Scientist: The target is a Roadblock/LAMTOR2 domain-containing protein.

Target sequence: MPSAPRIQQSSQGPAEQLQTLLTGFRDRVDGVRGVAVADRSGLPVASSFDTRANILTITAMATMAVQSSQRVYQNLALTGPTDIVMVGPDSTVFVSTVAESQLSVIVVLEGFANLGLVRIEVERLSRELSEVLGL

Starting minibinder: NNYLREQFSKPPDELIRDYAEGFGVDPDELVREVRAAIPLKGPDEPQNEAEGREVLRVALPIVQKMLQ

Co-folded model of the target and the binder:
Amino acid sequence: MPSAPRIQQSSQGPAEQLQTLLTGFRDRVDGVRGVAVADRSGLPVASSFDTRANILTITAMATMAVQSSQRVYQNLALTGPTDIVMVGPDSTVFVSTVAESQLSVIVVLEGFANLGLVRIEVERLSRELSEVLGL
Amino acid sequence: NNYLREQFSKPPDELIRDYAEGFGVDPDELVREVRAAIPLKGPDEPQNEAEGREVLRVALPIVQKMLQ
């Protein structure tokens, strides 16, 4: 796999580089309880959460939601979606497909979410992820 | 952060059962279906991260069918 087995020239391995990117994202976006990155198969490649969470099933369920949302758009003859936003009474879960649908980013936010900032910062994270993973 | 490595490295049956429980599907049925689809190590044998990823890559489509 060109993304996973690529020879790294930095002092950190790929897993540590990904963790650094997630930490940076969380520093720039207030109220993030957790962030995860899933591959095309719905399996997590990196995560950073405040408390223990079932990351394996969360990323899988988010991928299933993306697949269903794409079917909705296809049946309506629309292009998209770009993002899924799930709104709870005290939380927001933001899911975006990135890197030409090779990855998904899942952001769990508590409280009031600044979706404009989240979208901008997820786009930045997407570019950073693509660079580390060679995508 | 070793969390994902630790999760994927669990013995196959433990990994599959935990995964099934996360979806609310029958853990024993998922173990049977995954073992029918690919060869796995013994139920209590630890595995490396790549092996665990392959186990779950096979498991997820089966979970999706079980949820329908």

The structures and outcomes we discuss are computed predictions, with no binding measurements behind them.

What happens with Y3E, L4Y and L56Y together in the binder?

Colleague: The design is far inferior to the start by the score, with no reliable pose. Originally, binder Y3 packs against target I55, binder L4 against target P44, V45, A46 and I55, and binder L56 against target L43 and L56. Adding charge and bulk may disrupt this largely nonpolar fit, but the substitutions can't be judged separately.

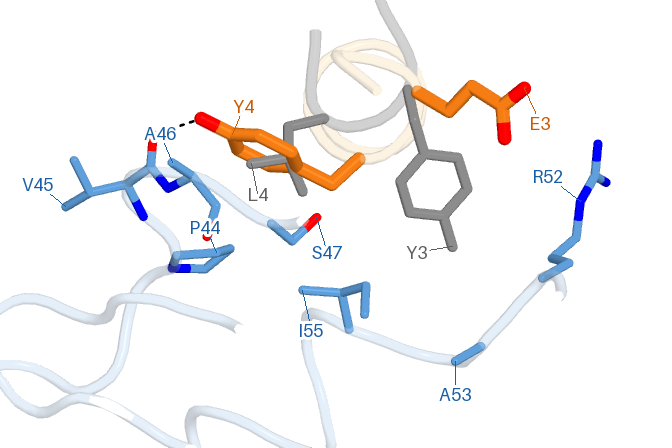
Binder L4Y and Y3E near target P44, V45, A46 and I55, with old side chains gray, new ones orange and target residues blue. Each close-up shows one of several predicted models, with close polar atoms joined by dashes; the text follows the consensus of the predictions, so the two can differ.

Scientist: What about A50E, in the binder's fourth helix?

Colleague: The score is essentially unchanged. Neither alanine nor glutamate keeps a steady contact with the target, which probably explains why the charge is tolerated. The start remains the reference.

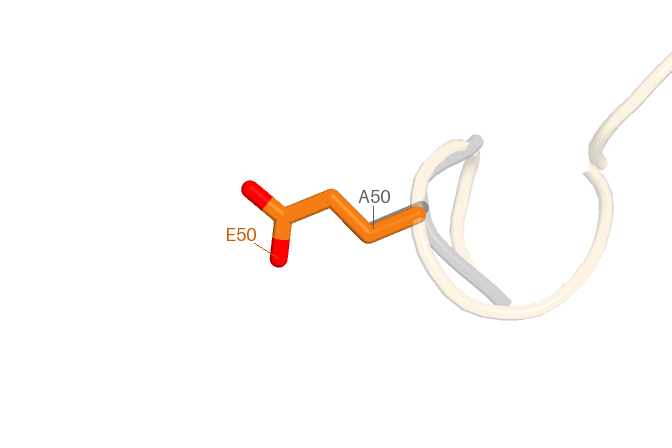
Binder A50E, with no target residue close enough to draw.

Scientist: And F8D, in the first helix?

Colleague: That is predicted to destabilize the complex severely. Binder F8 lies against target P44 and L56, whereas with aspartate no dependable pose emerges. A short, charged side chain is presumably a poor substitute for a ring covering nonpolar surface.

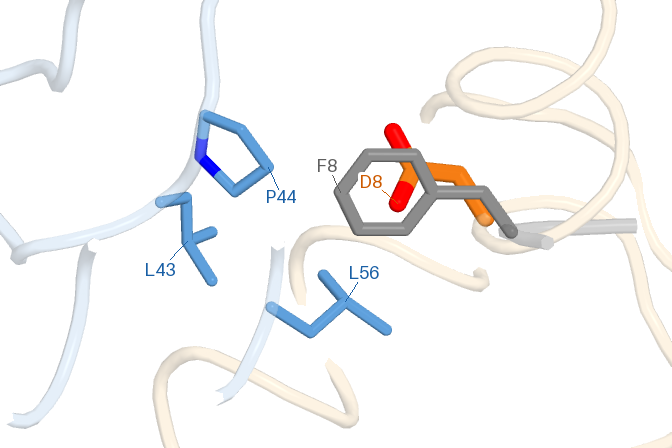
Binder F8D near target L43, P44 and L56.

Scientist: How does L67F fare, near the binder's C-terminus?

Colleague: It is inferior by the score. Leucine only grazes target M64, while phenylalanine packs against it, as binder F23 now does too. Binder L56 loses target L43, but the contacts don't clearly explain the decline.

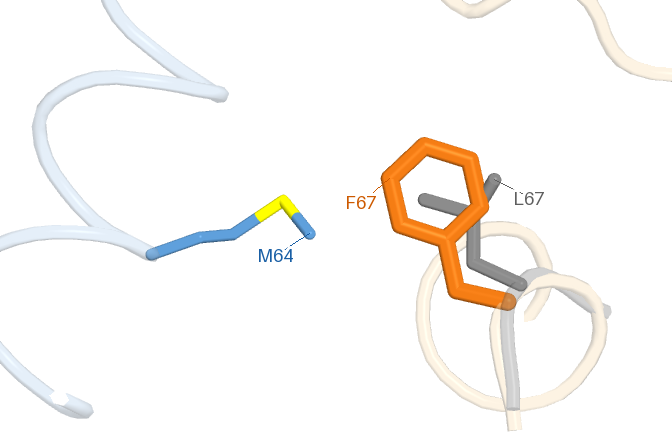
Binder L67F beside target M64.

Scientist: What does F23M do in the second helix?

Colleague: It is predicted to stabilize the complex, and this design becomes the reference. Methionine covers the same target residues as phenylalanine, T57, A60 and M61, although binder L56 again loses target L43. My inference is that a flexible nonpolar chain fits this helical surface better than a rigid ring.

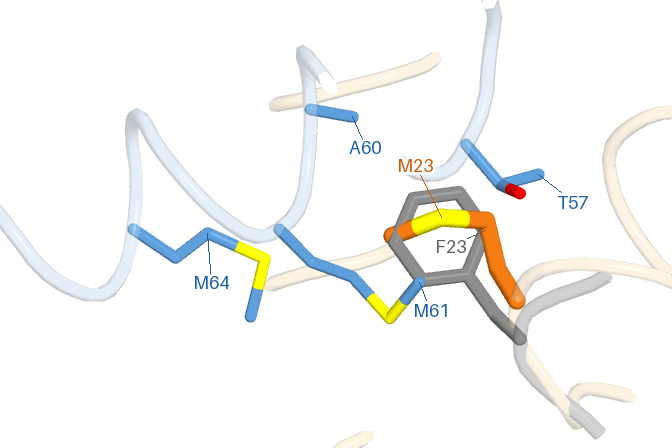
Binder F23M with target T57, A60, M61 and M64.

Scientist: Suppose that reference takes Y3H, R53K and L67Q.

Colleague: The result is far inferior by the score. Binder H3 lacks the tyrosine's packing on target I55. Binder K53 still lies against target L43 but loses arginine's hydrogen bond to the target P44 backbone. Binder Q67, like leucine, only brushes target M64. Either loss could matter, despite added packing elsewhere.

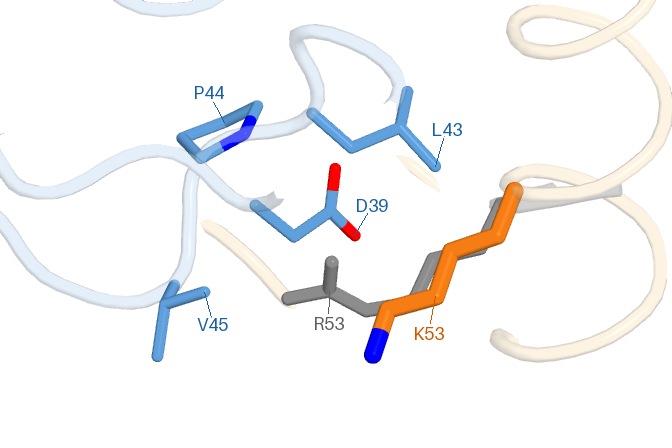
Binder R53K near target D39, L43, P44 and V45.

Scientist: What about N1D, Y3R and L56Y?

Colleague: Together they are predicted to destabilize the complex greatly, leaving no trustworthy pose. In the reference, binder N1 skims target A15 and Q19, binder Y3 packs on target I55, and binder L56 meets target L56. Disturbing those last two nonpolar contacts is a plausible cause.

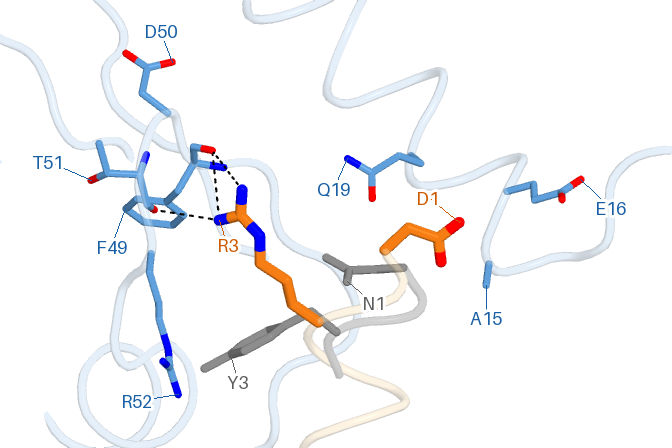
Binder Y3R and N1D near target Q19, F49, D50, T51 and R52.

Scientist: And N1D alone?

Colleague: It scores about level with the reference. Aspartate grazes target Q19, much as asparagine does. That points to Y3R, L56Y or the combination as the trouble in the previous design.

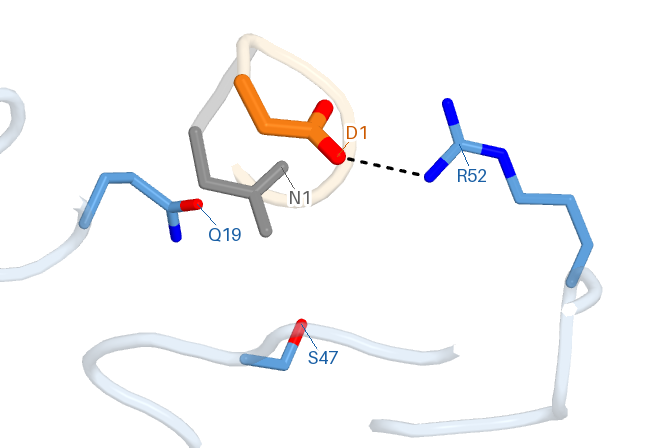
Binder N1D near target Q19, S47 and R52.

Scientist: How do N1L, Q7I and M23N work together?

Colleague: By the score, the design is far inferior. Binder L1 gains packing on target E16, and binder I7 keeps glutamine's contact with target L56. Binder N23, however, holds only target M61, giving up T57 and A60, and binder L4 loses target I55. Short, polar asparagine may cover the target helix poorly, though its effect isn't isolated.

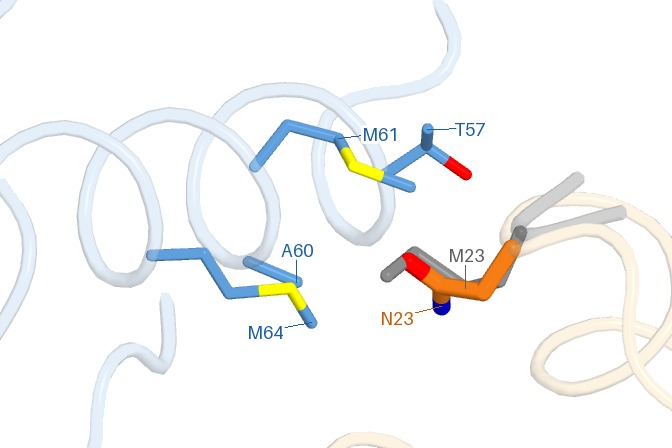
Binder M23N with target T57, A60, M61 and M64.

Scientist: What does L15W do in the second helix?

Colleague: A large destabilization is predicted. Tryptophan packs on target L56, which leucine hardly reaches. Despite other gains, binder F8 loses target P44, binder Y19 loses target A60, and binder Q64 loses its hydrogen bond to target Q67. The bulky ring may displace its neighbours in this pose.

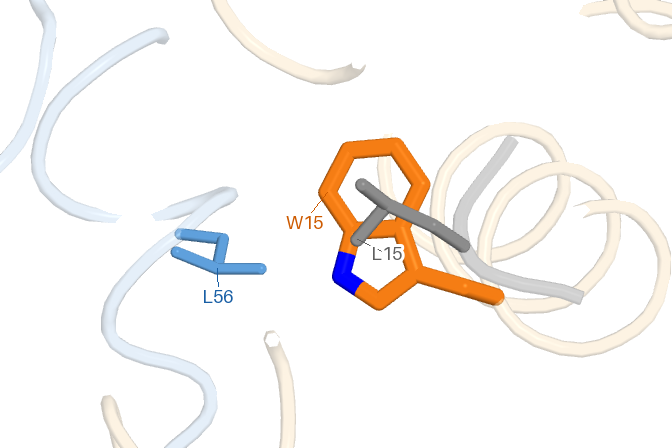
Binder L15W beside target L56.

Scientist: What about R57Q, L60A and Q64E, all in the fourth helix?

Colleague: This design is superior by the score and becomes the reference, keeping M23. All three positions loosen their contacts. Binder R57 packs on target S41, whereas Q57 just brushes target L43. Binder L60 packs on target A60, whereas the alanine only skims target S41 and L43. Binder E64 lacks glutamine's packing on target M64 and hydrogen bond to target Q67.

The pose also shifts. Binder N1 forms a backbone-to-backbone hydrogen bond with target F49, binder N2 packs on target Q19, and binder Y3 trades target I55 for F49. Binder F8 leaves target L56, and binder M23 leaves target T57. Trimming the fourth helix may let the N-terminus settle against the target strand, but no single substitution can take the credit.

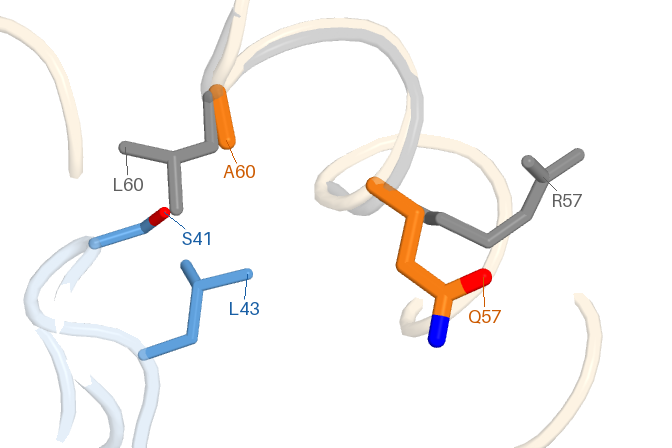
Binder L60A and R57Q near target S41 and L43, with the old binder laid onto the new pose.

Scientist: From there, what do E6S, K10F and G22S do?

Colleague: They are predicted to destabilize the complex substantially. Binder S6 loses glutamate's salt bridge with target R52, and binder F10 lacks even lysine's light touch on target N54. Binder S22 hydrogen-bonds to target T57, which glycine only skims. The new N-terminal contacts with target F49 and Q19 disappear, so the salt bridge may help hold that segment in place.

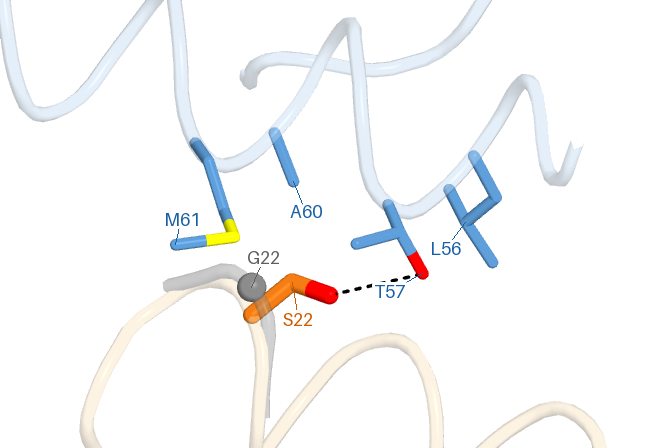
Binder G22S near target L56, T57, A60 and M61.

Scientist: How does L15W fare on this reference?

Colleague: Here it makes no real difference to the score, so leucine stays. Both side chains pack on target L56. Binder R53 gains a hydrogen bond to the target V45 backbone, while binder L4 and F8 lose some packing. The shifted pose seems to accommodate tryptophan better than the earlier one does.

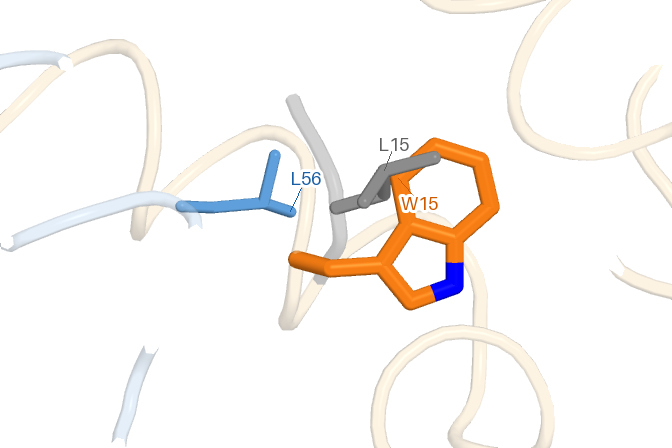
Binder L15W next to target L56.

Scientist: And M23F, restoring the original residue?

Colleague: That is inferior by the score. Phenylalanine keeps methionine's contacts with target A60 and M64 and adds T63, but binder Y19 loses target A60 and binder Y3 loses target F49. Methionine is thus favored in both poses, perhaps because it adapts without disturbing other contacts.

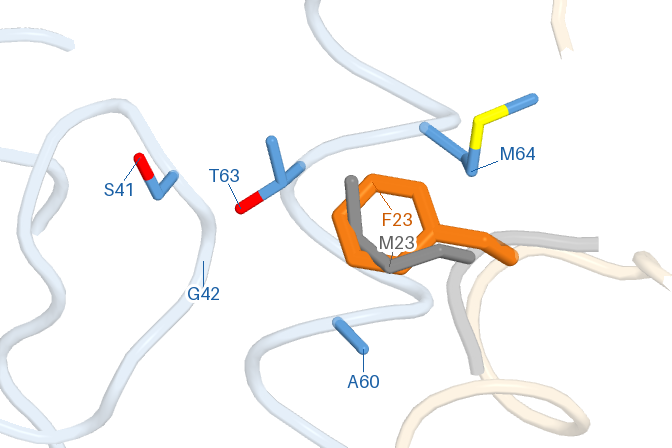
Binder M23F with target S41, A60, T63 and M64.

Scientist: What happens with N1R?

Colleague: The predicted stability hardly moves. Arginine keeps asparagine's hydrogen bond with target F49. That bond joins the two backbones, so it probably asks little of the side chain.

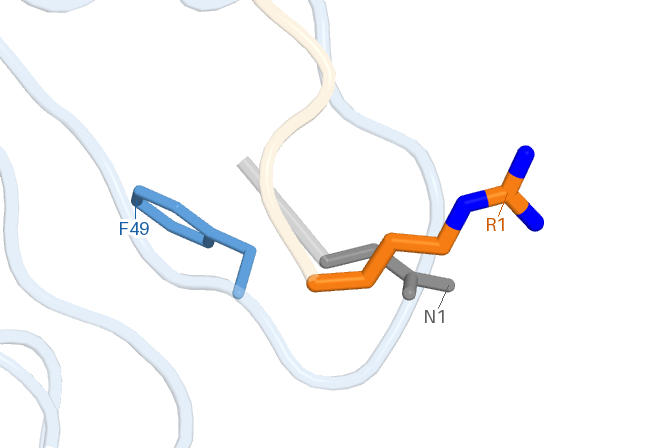
Binder N1R beside target F49.

Scientist: What about N2S, Q7W and D18Y?

Colleague: The combination is far inferior by the score, and the pose moves. Binder S2 loses asparagine's hydrogen bond and packing with target Q19. Binder W7 only grazes target L56, whereas glutamine packs on target N54 and hydrogen-bonds to the target I55 backbone. Binder Y18 packs on target N54 and L56 but loses the backbone hydrogen bond to target T57. The N-terminus also leaves target F49. The added rings apparently don't compensate for the lost polar contacts.

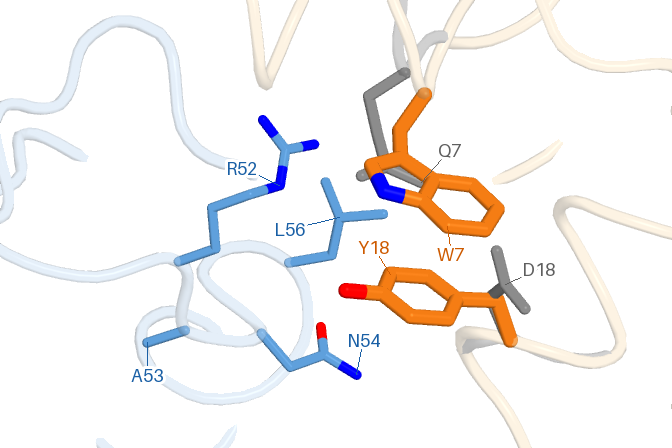
Binder D18Y and Q7W near target R52, A53, N54 and L56, with the old binder laid onto the new pose.

Scientist: And N1S?

Colleague: It is on a par with the reference by the score. Serine preserves the backbone bond with target F49, with minor contact changes elsewhere, again suggesting that this side chain matters little.

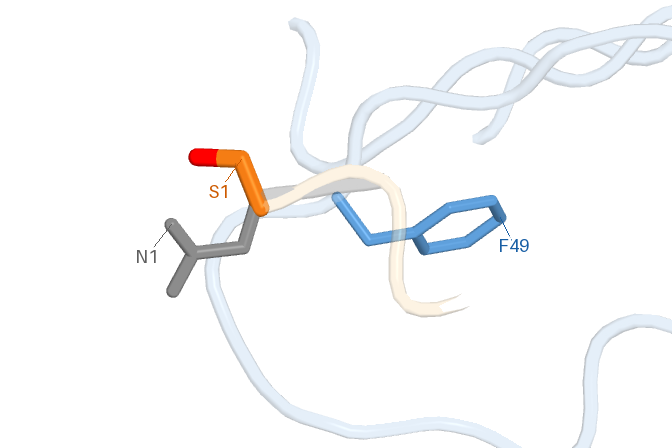
Binder N1S next to target F49.

Scientist: What do L4F, D18N and M23Y give?

Colleague: They are predicted to destabilize the complex sharply, and no convincing pose is found. In the reference, binder L4 nestles among target P44, A46, S47 and I55, binder D18's backbone bonds to target T57, and binder M23 covers target A60 and M64. Rings could crowd either packing site, though the causes can't be separated.

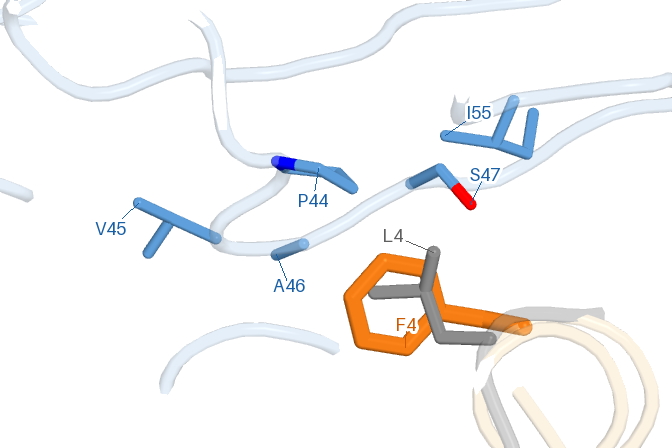
Binder L4F with target P44, V45, A46, S47 and I55.

Scientist: How about M23K?

Colleague: Lysine is inferior to methionine by the score. It still packs on target A60 and M64 and adds a hydrogen bond to the target S41 backbone, but binder N1 loses its bond to target F49 and binder N2 its packing on target Q19. Flexibility alone seems insufficient, and the charged tip may pull the binder out of position.

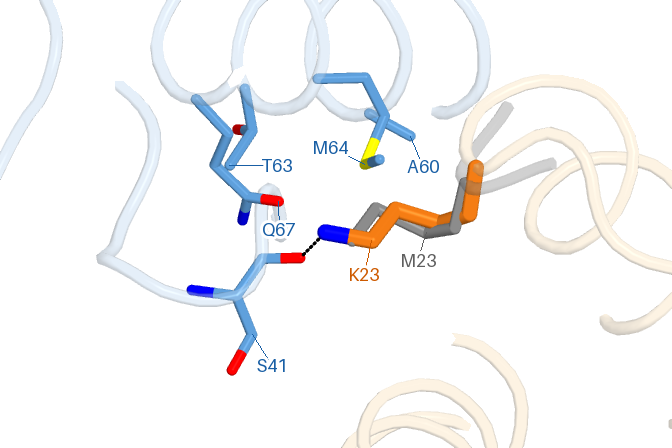
Binder M23K with target S41, A60, T63, M64 and Q67.

Scientist: Which design is best overall?

Colleague: The one carrying F23M, R57Q, L60A and Q64E. It is far superior to the start by the score, and its interface is predicted with confidence.

Final sequence: NNYLREQFSKPPDELIRDYAEGMGVDPDELVREVRAAIPLKGPDEPQNEAEGREVLQVAAPIVEKMLQ

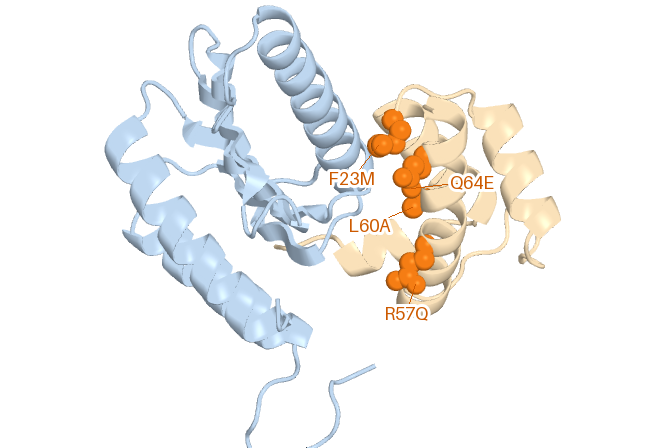
The final complex, with the target pale blue, the binder pale orange and side chains that differ from the start as orange spheres.

Scientist: So what does this target want from a binder?

Colleague: The predictions favor nonpolar coverage of target L43, P44, I55, L56, A60 and M64, supplied by binder L4, F8, L15, Y19, M23 and L56. The clearest single-substitution evidence supports phenylalanine over aspartate at binder position 8, and flexible, uncharged methionine at 23.

Around that core, the favored pose has binder Y3 against target F49, T51 and R52, and a salt bridge from binder E6 to target R52. Binder N2 hydrogen-bonds to target Q19, while binder Q7, Y19 and R53 bond to the target backbone at I55, S41 and P44 respectively. Support for these residues comes from modelled contacts and, where they are changed, only from combined substitutions. Binder Q57, A60 and E64 are favored as a set, and positions 1 and 50 tolerate the alternatives tried alone.

The predictions argue against charge at binder position 8 or 23, phenylalanine at 23 or 67 and, less certainly, rings at 4, 7 or 56. Tryptophan at 15 is neutral at best. On this target, extra bulk often gains a local contact while costing others elsewhere.